Binder substitutions against profilin-2-like

The target is profilin-2-like from Sparidae.

Target sequence: MSWDQWTTNMLENKEVAEAAICGKEGGIWSASDMFKGITPDEIKALYAGTEGPGNGSIVNLAGIKAMVLKTEESNGNKVITLVTMKNTVMSESSPLVIGFFKTGLVIGLGKPGFRSVGVTVESTTSQLKNRGL

Starting minibinder sequence: GPASPAALSAREWALLERKFDRRLKKKKGRFSPRELRILLHLFRKLKEYVDDDNNLDDVEDVVDLMIEFMLD

Predicted complex (target, then binder):
């Protein structure tokens, strides 16, 4: 399965507006339109510090500005839930979820008022872990 | 500090704080004391990050999502 197939599968969930899968060293392996501008420095910032981004920290991804709400563990994978702030890139505040597997990360942007982006990111991250990633 | 103009006035922030507190009271039985402290912490951090581009409605949308997704 190609990386584009993984992100296409995430986008089959109509509550997922954008999806990306990136390597921990900063490469974009697949991304929908809003995530194509993610930079290696933005990815590396997600790994900075001993605990990663804390609650209330700001994350920037391709012009999207988001605040960390919580960090938790799902099936042995770290998962960060954030809320985006409206700006020139984001027309509405939305949930943003990042799941971390051994070699990279899964990113999903939800639609306002929906919760299933978290389930999609967690499931995708778990499936990648189960394949040895 | 006063190095950058705040996006919202002190009066607008006071209104948001009152609405936030009212929302937490209505849902008090759905949050633990620890979760309430985390929500208050997040609200204070939000004040640090709101800039000139955000109006009152934008911040209210963030607060609504913050409550909805953080502690479901």
């Amino acid at each position: 399965m190609s990386w584009d197939q993984w992100t296409t599968n995430m986008l089959e969930n109509k509550e997922v507006a954008e999806a990306a899968i990136c390597g921990k060293e900063g490469g974009i392996w697949s991304a929908s339109d809003m995530f194509k501008g993610i930079t290696p420095d933005e990815i590396k910032a997600l790994y900075a510090g001993t605990e990663g981004p804390g609650n209330g920290s700001i994350v920037n991804l391709a012009g999207i500005k988001a605040m960390v709400l919580k960090t938790e563990e799902s099936n042995g994978n770290k998962v960060i839930t954030l809320v985006t702030m409206k700006n020139t890139v984001m027309s509405e505040s939305s949930p943003l979820v990042i799941g971390f597997f051994k070699t990279g990360l899964v990113i999903g942007l939800g639609k306002p008022g929906f919760r299933s982006v978290g389930v999609t990111v967690e499931s995708t991250t778990s499936q990648l872990k189960n394949r040895g990633l | 500090g006063p190095a950058s103009p705040a996006a919202l006035s002190a009066r607008e922030w006071a209104l948001l704080e009152r609405k936030f507190d009212r929302r937490l009271k209505k849902k008090k039985g759905r949050f633990s004391p620890r979760e309430l402290r985390i929500l208050l912490h997040l609200f204070r951090k939000l004040k640090e990050y709101v800039d000139d581009d955000n109006n009152l409605d934008d911040v209210e949308d963030v607060v609504d999502l913050m409550i909805e997704f953080m502690l479901d």

All structures and binding changes described here are computed predictions, not measurements.

The first candidate is F69E, and its predicted effect on binding is about nil, so the starting design remains the current lead. On binder helix 3, F69 rests against target L69, P95 and F114. Glutamate keeps the L69 contact and a backbone hydrogen bond to target K70, but trades P95 and F114 for T81 and a salt bridge with R115. The charge pair may offset the lost hydrophobic packing.

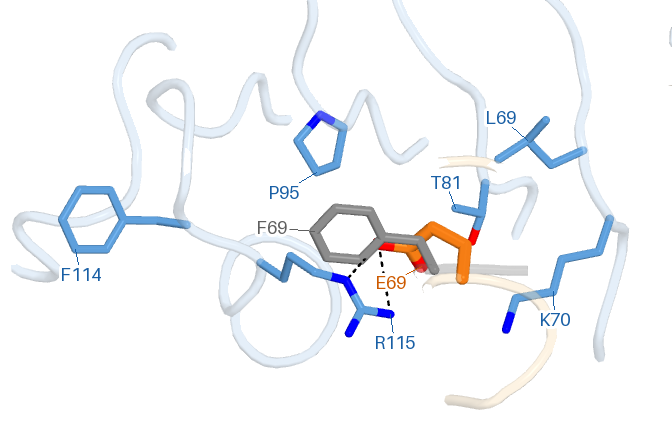
F69E among target L69, T81, P95, F114 and R115, with the old side chain gray, the new one orange and target residues blue. Here and below, any dashes link polar atoms that lie close in one sampled model; the text goes by what most predictions agree on, which may be fewer bonds.

With D58W included, the binder is expected to underperform the current lead. D58, on helix 3, forms a salt bridge with target K86. Tryptophan gives that up and spreads over target M85, K86 and M90 through S93, while hydrogen bonds from binder Y49 to target K65 and binder N54 to target K86 disappear. The broader contact apparently does not repay these polar losses.

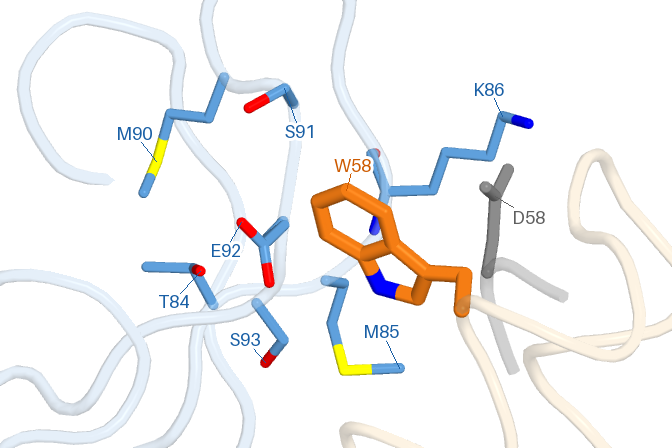
D58W beside target M85, K86 and M90 through S93.

Swapped into the current lead, D61M leaves modelled binding about the same and is not kept. On helix 3, aspartate only grazes target S93, whereas methionine lies against it. Binder V62 loses contact with target M85. A small polar serine probably offers methionine little to bury.

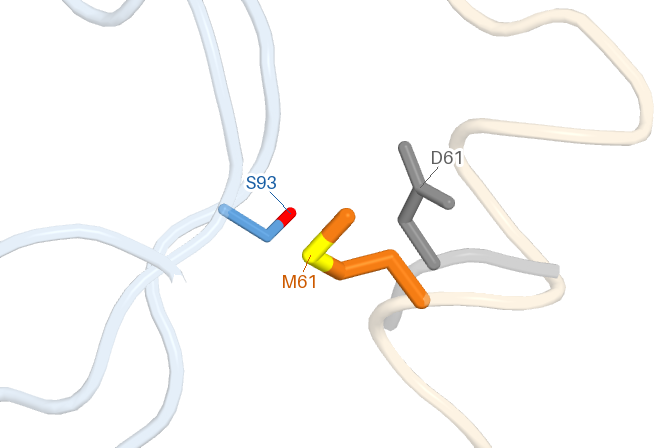
D61M beside target S93.

V62A appears strongly detrimental to predicted binding. This helix 3 valine touches target V83 and M85, and alanine reaches only M85. Covering the hydrophobic strand residue V83 seems to matter.

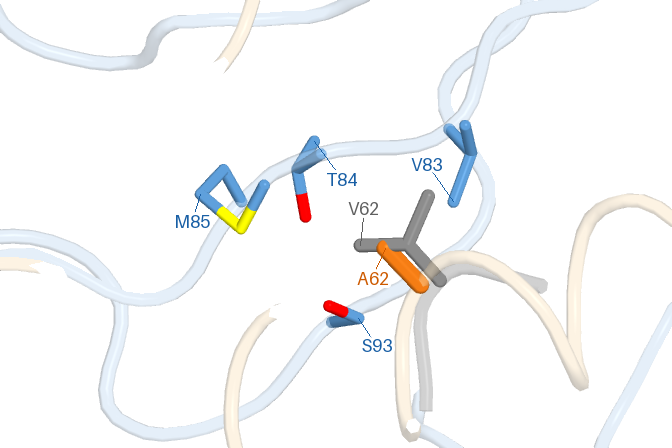
V62A with target V83, T84, M85 and S93.

By the model's reckoning, L46F/Y49T/L65M is a weaker binder than the current lead. On helix 2, F46 keeps leucine's partners, target M67 and M85. T49 still touches target I58 but loses tyrosine's hydrogen bonds with G56 and K65. On helix 3, M65 adds target P95 and F114 to its contacts with V83, S93 and S94. Binder D61 gains a salt bridge to target K86, while binder V62 leaves target V83. The losses may outweigh the gains, but no single substitution can be blamed.

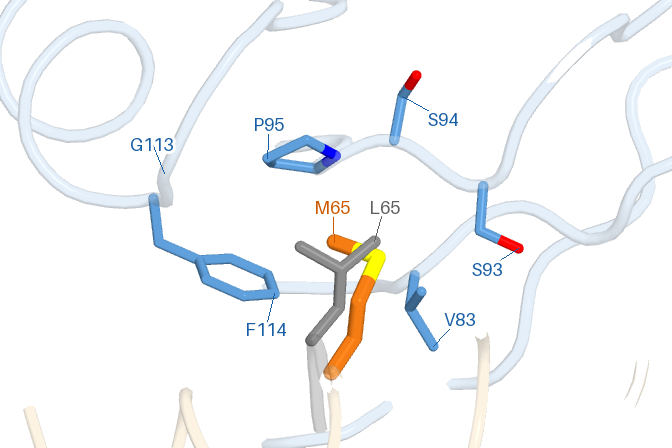
L65M with target V83, S93, S94, P95 and F114.

For D58L/E68K/F69I, all on helix 3, the computed effect on binding is unfavorable. L58 touches target K86 without the salt bridge, which binder D61 now supplies. K68 lies against target R115, which glutamate only brushed, bringing like charges together. I69 exchanges target F114 for T81. Binder Y49 and N54 also lose their hydrogen bonds to target K65 and K86. Any of these changes could contribute.

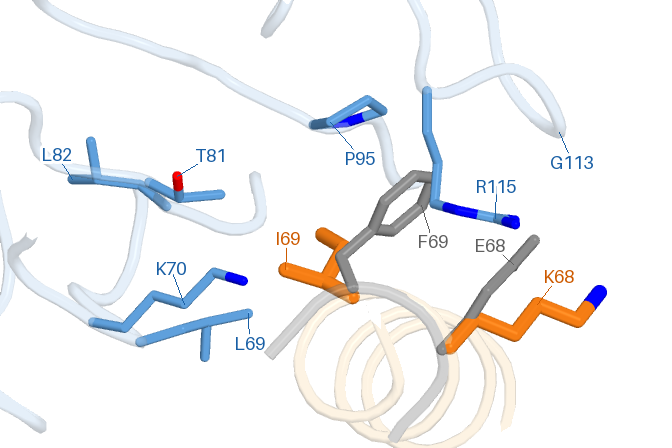
F69I and E68K near target L69, T81, P95 and R115.

As long as it carries L42K/V62I/D72N, the binder is predicted to fall far behind the current lead. On helix 2, L42 contacts target N55, M67 and L69; lysine loses M67 but hydrogen bonds to the L69 backbone. I62 keeps valine's partners. At the binder's C terminus, N72 loses the salt bridge to target R115 and only skims K70. Binder H41 also loses its hydrogen bond to target N55, and binder K45 its contact with target G56. The missing charge pair and altered helix 2 contacts are both plausible causes.

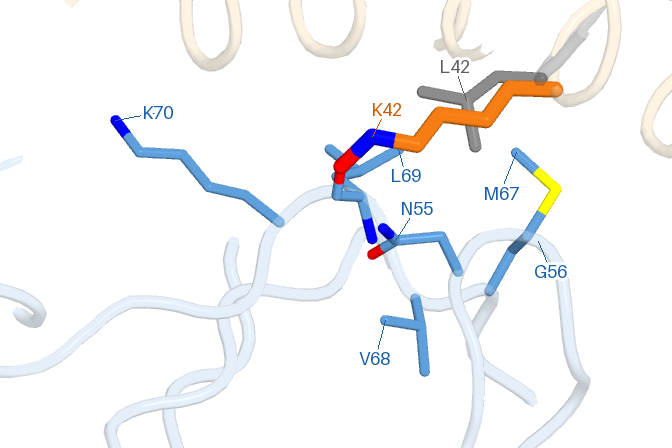
L42K with target N55, G56, M67 and L69.

Placed in the current lead, D58E sharply impairs modelled binding. Glutamate retains the negative charge and still touches target K86, but the salt bridge is gone, as is binder V62's contact with target M85. The extra methylene may put the carboxylate out of position.

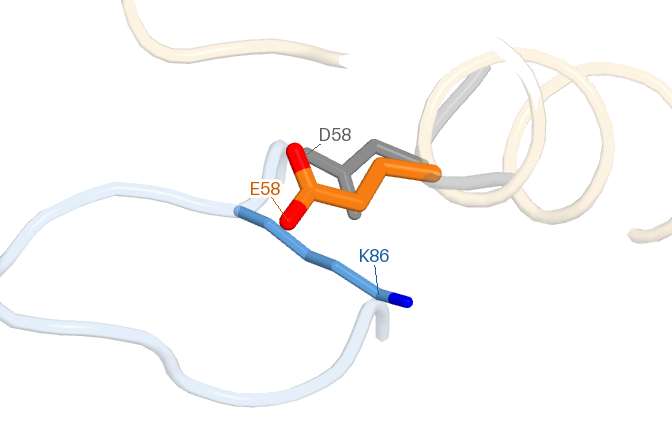
D58E beside target K86.

D58S appears beneficial to predicted binding, and this candidate becomes the current lead. Serine stays against target K86 without a salt bridge, so that bridge is dispensable. Binder loop residue D53 gains a backbone hydrogen bond to target K86 and contact with N87, and binder Y49 picks up target M85 as V62 releases it. Since tryptophan and glutamate both fare worse than aspartate, a small side chain may be what lets the neighboring loop settle against the target.

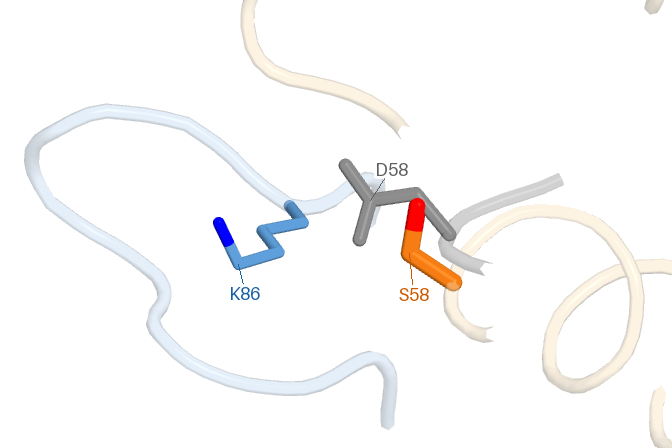
D58S beside target K86.

The model rates F69L a stronger binder than the current lead, so it is carried forward with D58S. In this background, phenylalanine and leucine both contact target L69, T81 and P95 and make a backbone hydrogen bond to K70. Binder M66 loses a contact with target M67. These contacts do not explain the gain.

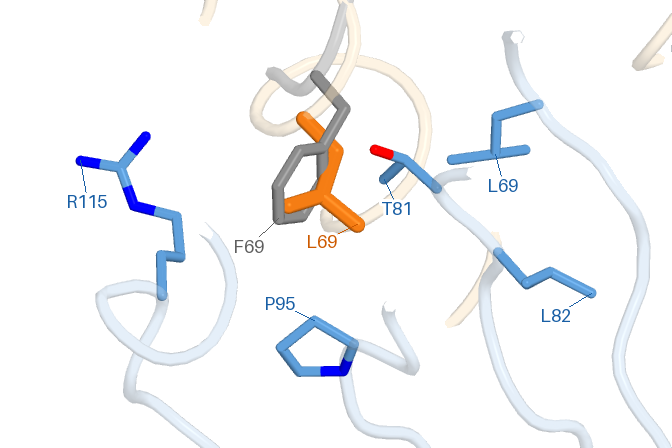
F69L among target L69, T81, P95 and R115.

The predicted effect of M66A on binding is strongly unfavorable. Methionine on helix 3 leans on target L69, while alanine scarcely reaches L69 or V83. Contacts shift elsewhere too: binder I38, H41 and K45 gain packing, but L42 and L46 lose some, and Y49 loses its hydrogen bond to target G56. The long side chain probably fills space that helps seat both helices.

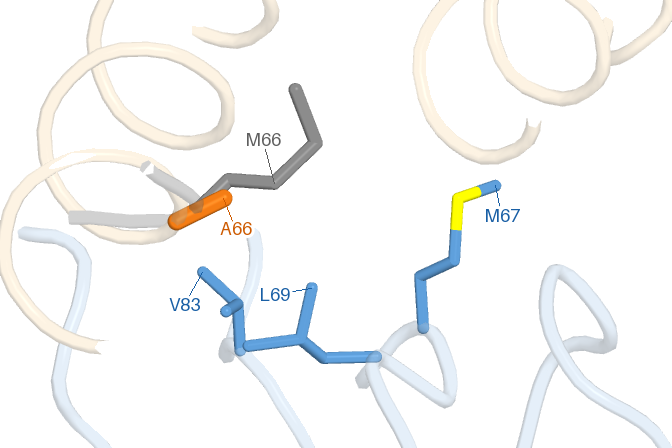
M66A with target M67, L69 and V83.

With L42N/Y49N/D52E included, the binder is expected to outbind the current lead, and all three substitutions are carried forward. N42 replaces leucine's packing against target N55, M67 and L69 with hydrogen bonds to the backbone of G56 and L69. N49 gives up tyrosine's packing against target G56 and M67, but keeps the hydrogen bonds with G56 and K65 and contact with I58 and M85. Loop position 52 makes no lasting target contact before or after. Binder H41 gains packing against target N55, while binder D53 loses its hydrogen bond to target K86 and binder M70 its contact with target L69. An amide can both donate and accept hydrogen bonds, which may suit this exposed backbone, although the credit cannot be assigned to one substitution.

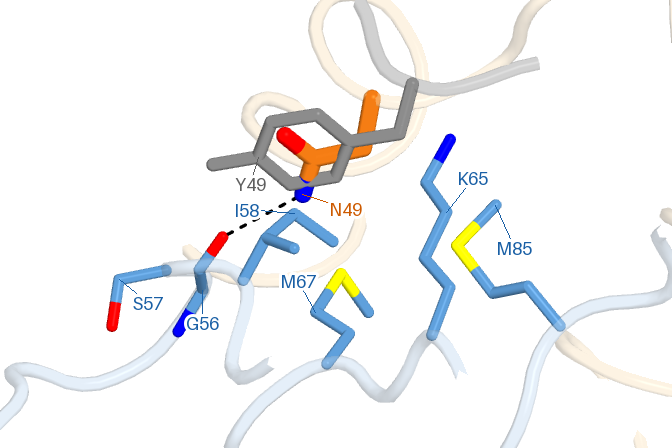
Y49N with target G56, I58, K65, M67 and M85.

Introduced into the current lead, M70L weakens computed binding. Methionine, late in helix 3, lies against target K70, which leucine hardly reaches. The longer, unbranched chain may be better at following the lysine's aliphatic stem.

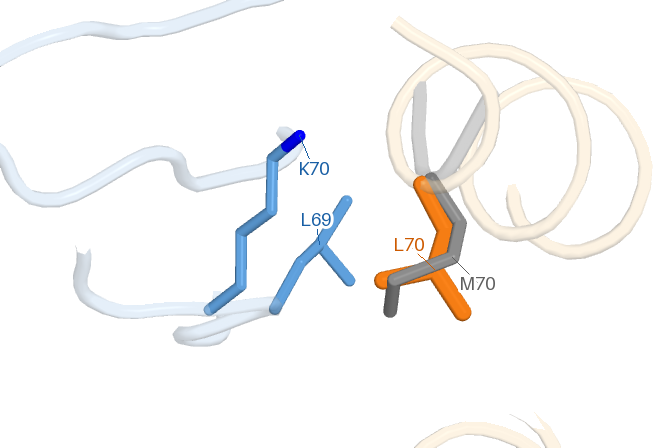
M70L beside target L69 and K70.

S58Q looks highly detrimental to predicted binding. Glutamine touches target K86 as serine does, but binder D53 loses target N87. This fits the idea that a small residue at 58 leaves room for the loop.

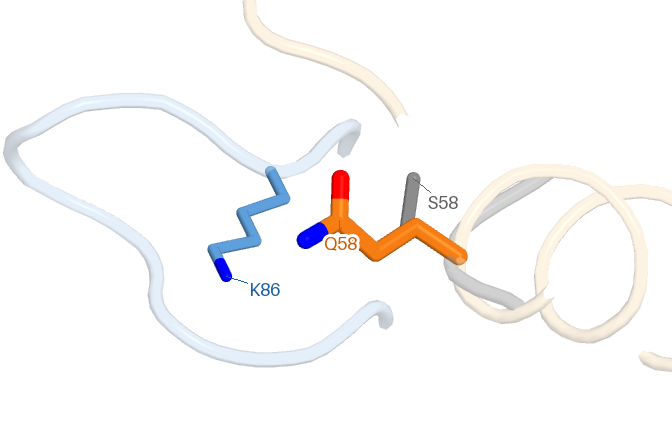
S58Q beside target K86.

By the model's estimate, L46F/S58R/M70R is a far weaker binder than the current lead. The original residues contact target M67, K86 and K70, respectively, but the candidate cannot be placed reliably on the target, so its contacts are unknown. Added bulk and arginines near target lysines are possible causes.

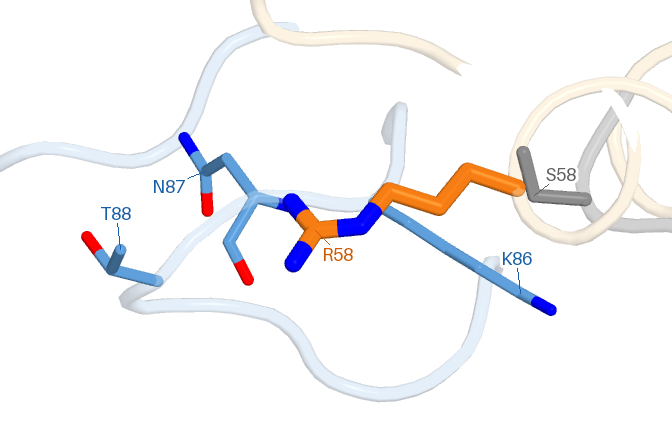
S58R with target K86, N87 and T88.

For L46Y, the computed effect on binding is strongly unfavorable. Leucine touches target M67, and tyrosine adds M85. Binder N42 gains packing against target L69, but binder N49 loses its hydrogen bond to target G56 and binder S58 leaves target K86. The larger ring may displace its neighbors.

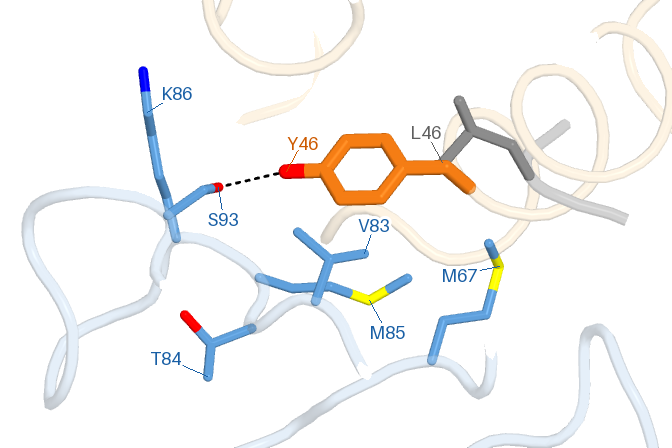
L46Y among target M67, V83, M85 and K86.

The best design overall carries L42N/Y49N/D52E/D58S/F69L. It is predicted to bind far better than the starting design, and its interface is modelled with confidence.

Final sequence: GPASPAALSAREWALLERKFDRRLKKKKGRFSPRELRILLHNFRKLKENVDEDNNLDSVEDVVDLMIELMLD

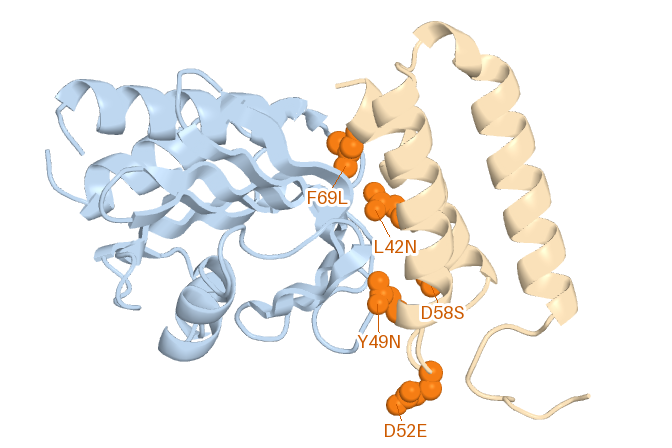
The final complex, with the target pale blue, the binder pale orange and side chains that differ from the start as orange spheres.

The predictions favor a binder that covers the target's hydrophobic strand residues with aliphatic side chains: binder L46 on target M67, V62 and L65 on target V83, M66 on target L69, and leucine at 69 on target L69, T81 and P95. Methionine is preferred to leucine at binder position 70, against target K70.

Around that patch, they favor polar contacts. Binder H41, N42 and N49 hydrogen bond to the target backbone at N55, G56 and L69, though the two asparagines are supported only as a set with D52E. In the loop, binder D51 pairs with target K65 and binder N54 bonds to the target K86 backbone, neither tested by substitution. Position 58 does best with a small serine.

The predictions argue against alanine at binder positions 62 and 66, long or bulky residues at 58, and tyrosine at 46, where phenylalanine also appears only in unfavorable combinations. A side chain that touches more of the target can still lower predicted binding when neighboring contacts are lost.